Substitutions in a nanobody designed against a ComEA family protein

The target is a ComEA family DNA-binding protein from Actinomycetes.

Target sequence: RARPARPTTGPAAGAGGGAGGSRPGTVNINTANAAALDQLPGVGPVTAEKIIAWRTQHGKFTRVDQLREVDGIGAKSYERMKDSVTVG

Starting nanobody, numbered sequentially along the chain: QVQLQESGGGLVQAGGSLRLSCAASEHLSRFSVLGWFRQAPGKEREFVAAILVRLDITYYADSVKGRFTISRDNAKRTQYLQMSSLKPEDTAVYYCAAADSPEGPYLREAYDYWGQGTQVTVSS

The two are predicted to dock like this:
């Protein structure tokens, strides 16, 4: 294999003790930096900064579906990424 | 290598206005965030205002909202803090700052580059 270019994007592990860090293959949208957010499906550098701006203005995301409130993330983009993210 | 230089500080009467300038040694598009902080005697350096360079979104401390405006002039490599309706509690050394990353614009620890400060004194 020449280049493992992409991270694991499997579904967010759901259950049990959501305290603590991110699970492998998911991105914590409250703690991830712009580069990590940029790796999400449908998220480029501008949208990554908009995600960060949203959490800065509101304190934090309390639900993953609040990504729909971020300018540039519509229903289609949210459905593509919802299983790849967590609020922590 | 990045240098920030504040100017425009001074003595002003309460209710007055003052514009601070911060000249950068690099194009402002080089940075993700531009910001201003201040430090009064005996207090910690506190956040005043910030602007996200790419998105042109501004943030203000509650104590200055409606009175202060952050702006910039990319051609002059300069950011500005327009201060109006000044109060004695605005007396402080004001620092401009810039960051490579957009995270935490309220947090002084998120900023990578700092000026030397300019004194603003508001007399009653």
């Amino acid at each position: 294999r020449a280049r493992p270019a992409r991270p694991t994007t499997g579904p967010a592990a759901g259950a049990g003790g959501g305290a603590g860090g991110s699970r492998p293959g998911t991105v914590n949208i409250n703690t991830a930096n712009a580069a990590a957010l940029d790796q999400l499906p449908g998220v480029g550098p501008v949208t990554a900064e908009k995600i960060i701006a949203w959490r800065t203005q509101h304190g934090k995301f309390t639900r993953v579906d609040q990504l729909r409130e971020v300018d540039g993330i519509g229903a289609k983009s949210y459905e593509r990424m919802k299983d790849s993210v967590t609020v922590g | 290598q990045v240098q920030l230089q504040e100017s425009g500080g001074g003595l002003v009467q309460a209710g007055g206005s003052l514009r601070l300038s911060c000249a950068a040694s690099e194009h402002l598009s080089r940075f993700s965030v531009l910001g201003w902080f201040r430090q009064a005697p005996g207090k910690e350096r506190e956040f005043v205002a910030a602007i996200l360079v790419r998105l042109d979104i501004t943030y203000y401390a509650d104590s200055v909202k409606g009175r202060f405006t952050i702006s910039r002039d990319n051609a002059k490599r300069t950011q500005y803090l327009q201060m109006s309706s000044l109060k004695p509690e605005d007396t402080a050394v004001y620092y401009c700052a810039a960051a490579d990353s957009p995270e935490g614009p309220y947090l002084r620890e998120a900023y990578d580059y700092w000026g030397q400060g300019t004194q603003v004194t508001v007399s009653s």

Every binding outcome here is computed from the interface of a predicted structure, and nothing is measured.

The first variant carries R54Y in CDR2, where the binder's Arg54 lies against target Val46 and forms a salt bridge with target Glu49. Predicted binding is weaker, so the starting design remains the running best. The variant cannot be placed reliably on the target. A likely reason is that tyrosine has no positive charge to pair with the glutamate.

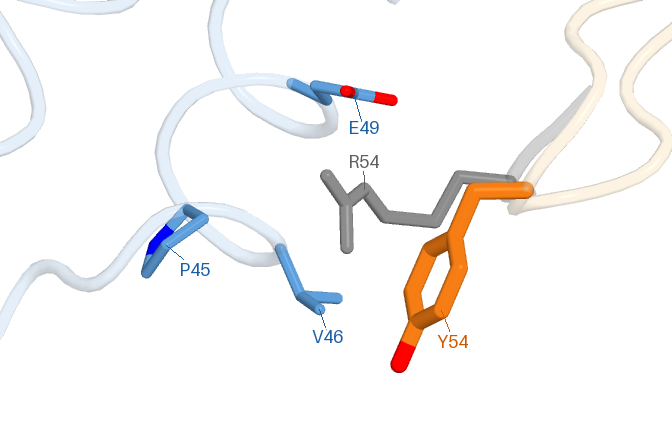
R54Y beside target Pro45, Val46 and Glu49, with the old side chain gray, the new one orange and target residues blue. The close-ups each come from a single predicted structure, whose polar contacts are dashed; the text follows the consensus of the predictions, so the two can differ.

L55V shortens the neighboring CDR2 residue, a leucine resting on target Glu49 and Lys50. Predicted binding is about the same, and the substitution is not kept. In a shifted pose, Val55 meets target Val46 and Lys50, while binder Arg54 reaches target Pro45 and binder Ile57 settles on target Ala53. The new packing may simply offset the old.

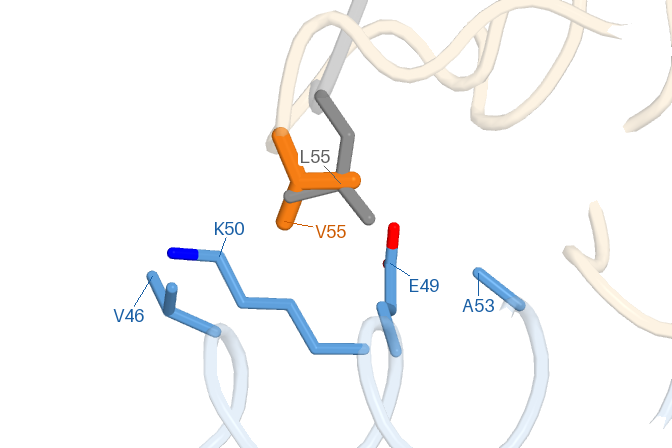
L55V with target Val46, Glu49, Lys50 and Ala53.

I57M replaces a CDR2 isoleucine that only grazes target Ala53 and Gln57. The variant is level with the running best in silico, and isoleucine stays. The pose shifts and methionine makes fuller contact with target Ala53, perhaps too small a gain to repay ordering its flexible side chain.

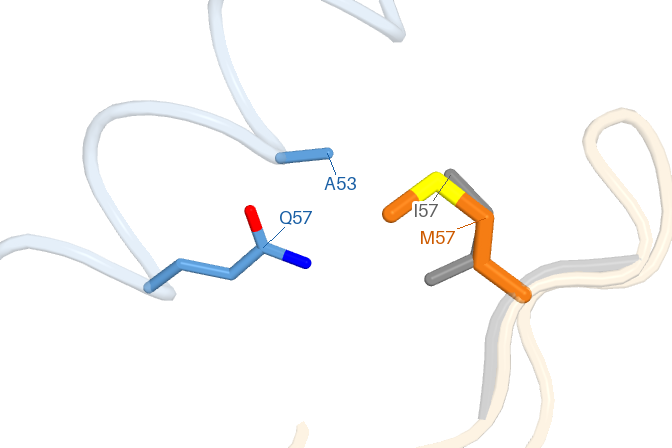
I57M near target Ala53 and Gln57.

Y59F and L107E come together. Tyr59 in CDR2 sits against target Thr56 and Gln57, while Leu107 in CDR3 has no consistent contact. Predicted binding is stronger, and this variant becomes the running best. Phe59 keeps both partners, Glu107 remains unengaged, and a shift in pose brings binder Leu52 onto target Ala53. The tyrosine hydroxyl appears dispensable, but neither substitution can be credited alone.

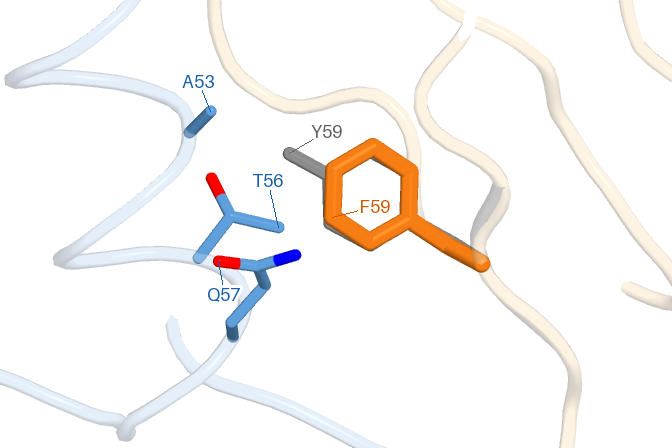
Y59F with target Ala53, Thr56 and Gln57.

E107Y puts an aromatic ring in place of the new CDR3 glutamate, which has no regular partner on the target. The variant underperforms in silico and is dropped. Tyr107 reaches Pro4 and Ala5 near the target's N-terminus, and the pose moves. Engaging this probably flexible stretch may disturb the fit elsewhere, or glutamate may better suit its arginine-rich sequence.

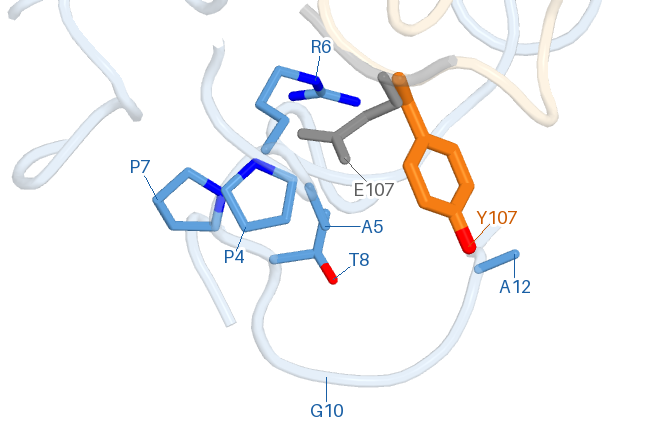
E107Y alongside target Pro4, Ala5, Arg6 and Pro7.

F59L removes the binder's ring from its place against target Thr56 and Gln57. Predicted binding is essentially unchanged, and Phe59 is retained. Leucine only brushes those two residues, and binder Pro102 loses its packing with target Ala34. The thinner contacts do not explain the tie, though it suggests that an aromatic ring is optional here.

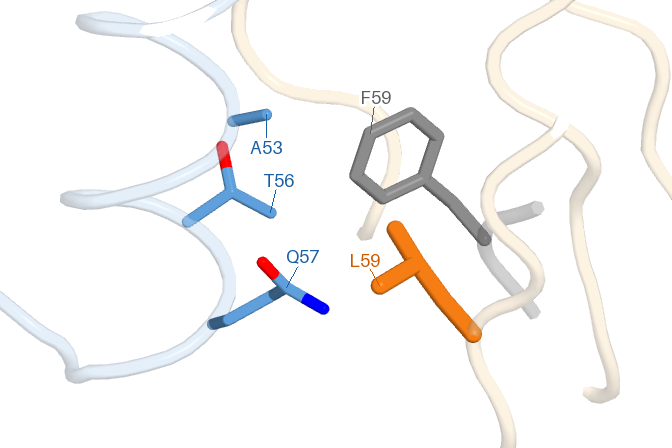
F59L beside target Ala53, Thr56 and Gln57.

L55Q introduces a polar amide where the CDR2 leucine leans on target Glu49 and Lys50. It is predicted to weaken binding greatly, and the running best stands. No dependable binding arrangement emerges. Since valine is tolerated, the position probably needs a nonpolar surface against the hydrocarbon portions of the target's side chains.

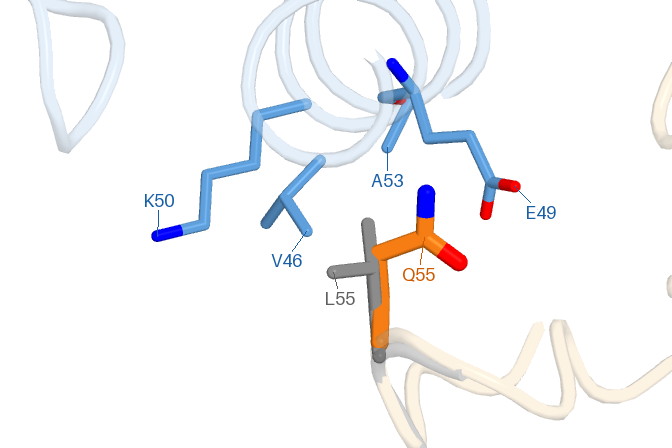
L55Q among target Val46, Glu49, Lys50 and Ala53.

The next variant combines R54F and E107V. Binder Arg54 contacts target Val46 and pairs with target Glu49, whereas binder Glu107 holds no lasting contact. Predicted binding is far weaker, and both substitutions are discarded. The variant's position on the target is uncertain. Loss of the salt bridge is a plausible cause, as with R54Y, although Val107 may contribute.

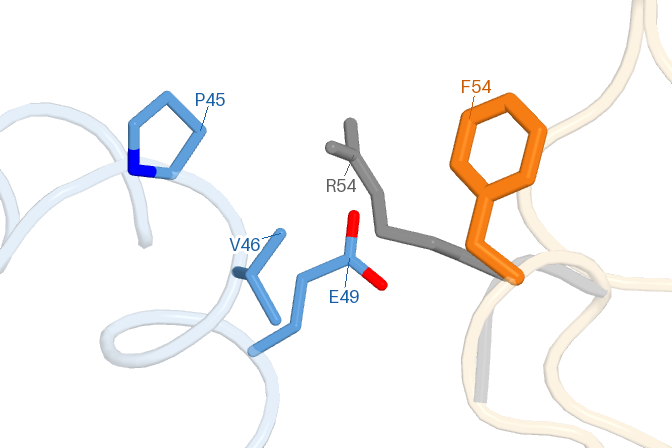
R54F with target Pro45, Val46 and Glu49.

E103H and P105T both alter CDR3. Glu103 touches target Asn33 and Ile52 and hydrogen-bonds to the backbone of target Ala34, while Pro105 rests on target Thr56. The pair underperforms in silico by a wide margin and is not carried forward. With no trustworthy pose, the cause is open: histidine may fit the glutamate's site poorly, or polar threonine may unsettle the loop.

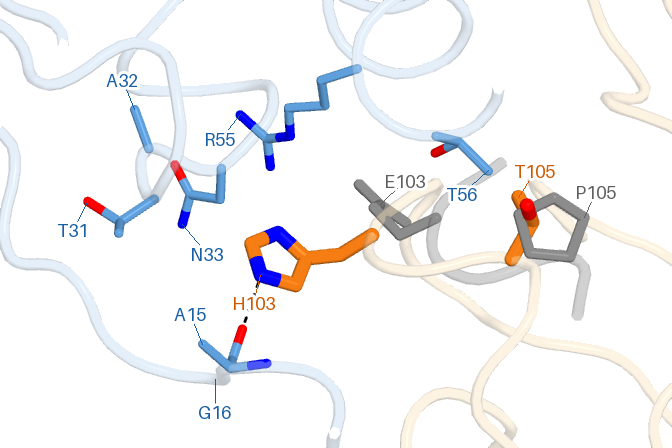
E103H and P105T near target Thr31, Ala32, Asn33, Arg55 and Thr56.

I57Y is paired with P102R. The binder's Ile57 has only glancing contact with target Ala53 and Gln57, and its Pro102, in CDR3, fits against target Ala34 and Glu49. Together they are predicted to weaken binding sharply, leaving the running best as it is. The complex takes no well-defined form. Both replacements are larger than the originals, so crowding is possible at either site.

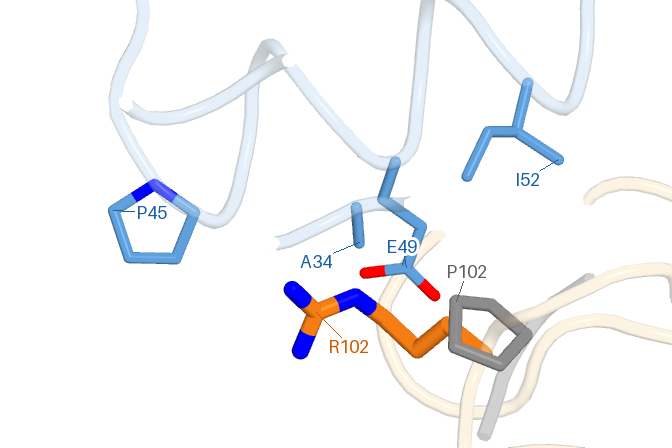
P102R with target Ala34, Pro45, Glu49 and Ile52.

P105V exchanges the CDR3 proline on target Thr56 for a small branched side chain. The variant outperforms the running best in silico and takes its place. The pose shifts, and Val105 only skims target Thr56, so direct contact does not account for the gain. Releasing proline's backbone constraint while staying nonpolar may let the loop sit more comfortably.

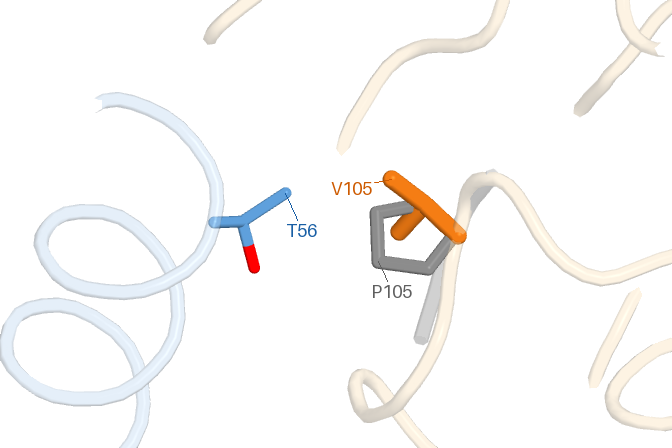
P105V next to target Thr56.

Y106R and A110V lie further along CDR3, where Tyr106 covers target Thr56 and the backbone of Ala110 hydrogen-bonds to target Arg6. Predicted binding is weaker, and neither is kept. Arg106 makes little contact with the threonine, and Val110 has no persistent partner. Either the lost ring packing or the lost hydrogen bond could be responsible.

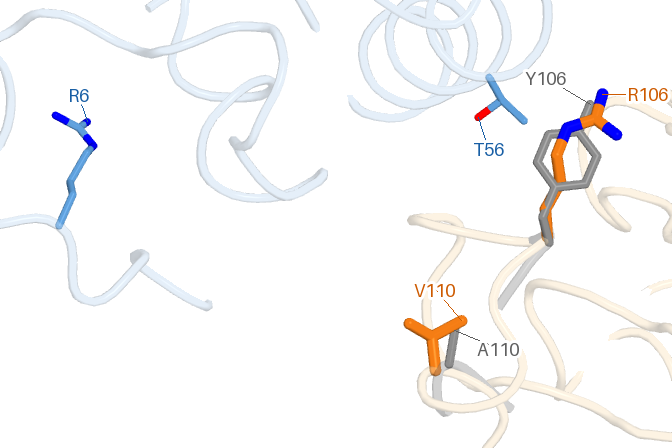
Y106R and A110V with target Arg6 and Thr56.

L55G and P102R change both loops. Binder Leu55 contacts target Glu49 and Lys50, and binder Pro102 contacts target Ala34 and Glu49. This variant underperforms severely in silico and is set aside. It finds no convincing placement on the target. Glycine strips away a nonpolar side chain and arginine adds bulk and charge, so either could spoil the packing around target Glu49.

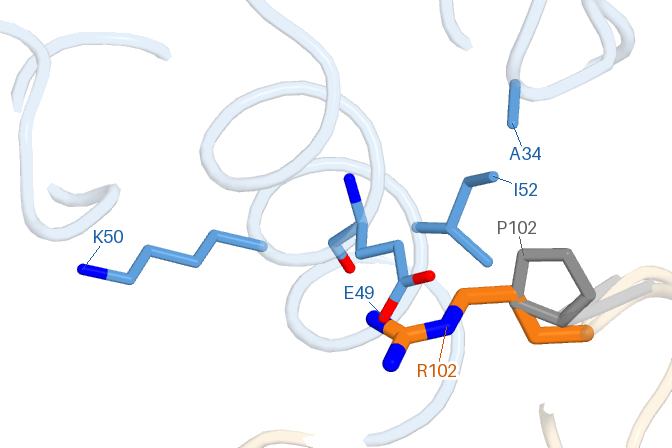
P102R beside target Ala34, Glu49, Lys50 and Ile52.

I57Y returns, now with S101Y. Binder Ile57 lightly meets target Ala53 and Gln57, while Ser101 in CDR3 hydrogen-bonds to target Arg3 and Arg6. Predicted binding is much weaker, and the running best holds. The pose is too uncertain to assign contacts. A large ring may not fit the serine's space, but I57Y is common to two poor variants and could equally be at fault.

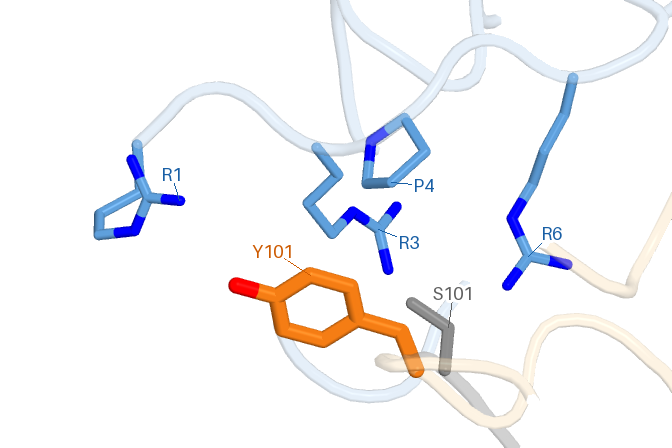
S101Y near target Arg1, Arg3, Pro4 and Arg6.

L55V is tried again, on a binder now carrying Y59F, P105V and L107E. Leu55 still lies on target Glu49 and Lys50. Here the substitution is predicted to strengthen binding, and it joins the running best. As before, the pose shifts, valine contacts target Val46 and Lys50, and binder Arg54 and Ile57 pick up target Pro45 and Ala53, respectively. These same gains bring no benefit in the starting design, so valine's advantage seems to depend on the intervening substitutions.

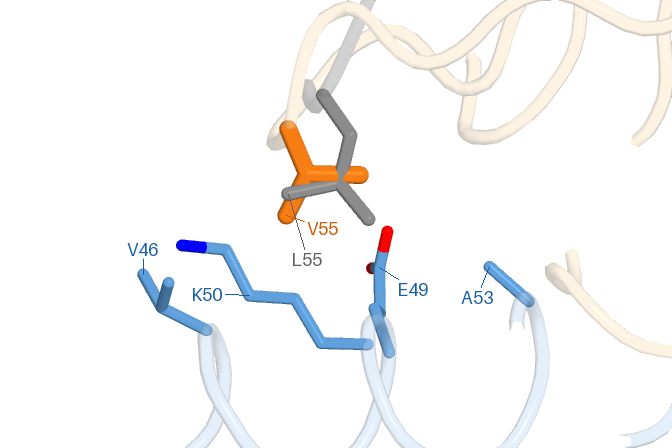
L55V among target Val46, Glu49, Lys50 and Ala53.

P102L replaces the CDR3 proline seated against target Ala34 and Glu49. Predicted binding is far weaker, so proline stays. Leu102 contacts target Glu49 and Ile52, and binder Ile57 reaches target Lys50. Binder Glu103 gives up target Asn33, Ile52 and the Ala34 hydrogen bond, forming a salt bridge with target Arg55 instead. Proline probably holds the loop in a shape that fits beside target Ala34, which would also agree with both P102R variants.

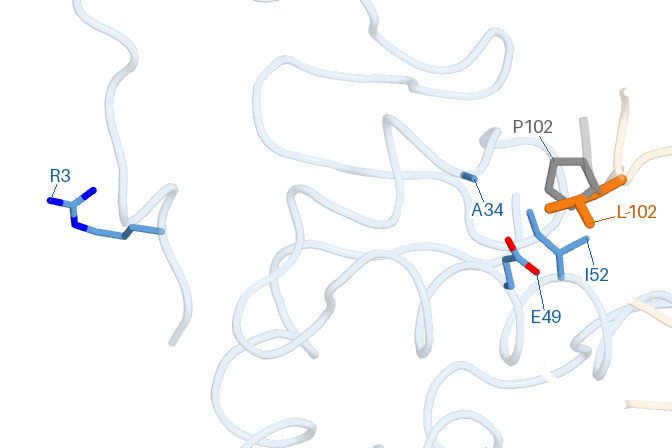
P102L with target Arg3, Ala34, Glu49 and Ile52.

E103W places a large aromatic group where the binder's glutamate touches target Asn33 and Ile52 and bonds to the target's Ala34 backbone. It outperforms in silico and becomes the running best. The nanobody adopts a different pose, with Trp103 against target Asn33 and its backbone hydrogen-bonded to target Arg55. The broad ring may suit this loop surface, though the gain could also come from the overall repositioning.

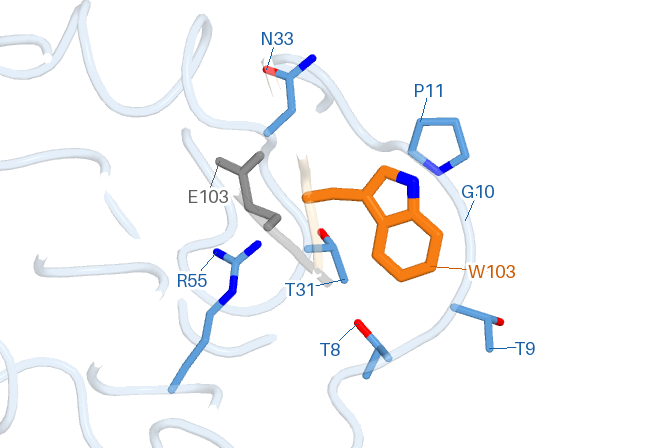
E103W near target Thr31, Asn33 and Arg55 and the stretch from Thr8 to Pro11.

S101G removes the side chain of a CDR3 serine that, in the new pose, only grazes target Asn33, Ala34 and Ala35. The substitution is predicted to weaken binding greatly and is not adopted. Glycine keeps faint contact with the first two, and the pose shifts. Such small contact changes hardly explain the loss; added backbone flexibility beside binder Pro102 may be the cause.

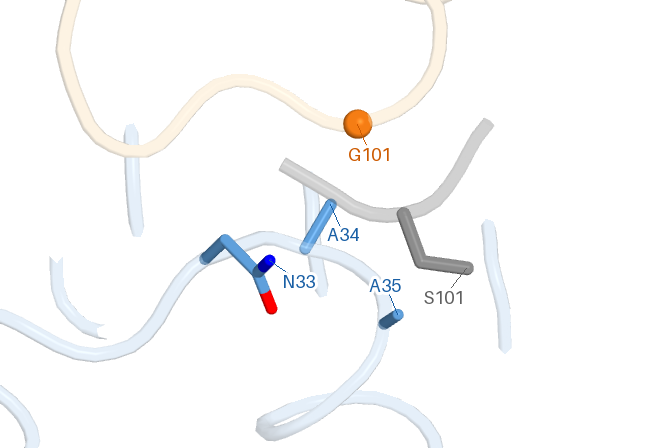
S101G beside target Asn33, Ala34 and Ala35.

The overall best design carries L55V, Y59F, E103W, P105V and L107E. Its predicted binding is far stronger than that of the starting nanobody, and its interface is modelled with confidence.

Final sequence: QVQLQESGGGLVQAGGSLRLSCAASEHLSRFSVLGWFRQAPGKEREFVAAILVRVDITFYADSVKGRFTISRDNAKRTQYLQMSSLKPEDTAVYYCAAADSPWGVYEREAYDYWGQGTQVTVSS

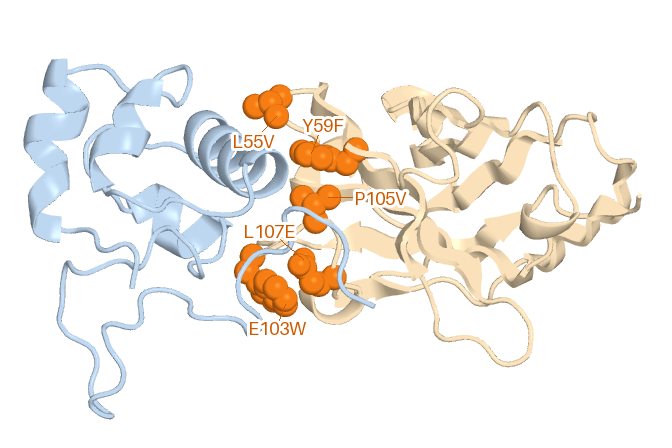
The final complex, with the target pale blue, the binder pale orange and the side chains that differ from the start as orange spheres.

The predictions favor a binder whose CDR2 covers the target's helical surface from Pro45 to Gln57, with Glu49 as the focus. In the final model, that glutamate receives a salt bridge from binder Arg54, a hydrogen bond from Ser32 in CDR1, and backbone hydrogen bonds from binder Val53, Arg54 and Val55. Arginine is favored over an aromatic residue at binder position 54. Position 55 prefers a nonpolar side chain, with valine best in the later background and glutamine strongly disfavored. Binder Leu52, Ile57 and Phe59 provide hydrophobic cover for target Ala53, and methionine at 57 and leucine at 59 are tolerated where tried.

In CDR3, the predictions favor Ser101 and Pro102, probably for loop shape, with the proline's backbone bonded to that of target Ala34. They also favor tryptophan at 103 against target Asn33, and valine at 105 and tyrosine at 106, both of which contact target Thr56 in the final pose. Glutamate is preferred to tyrosine at 107. Glycine at 101 and larger residues at 102 are best avoided, and an added contact alone is no assurance of stronger predicted binding.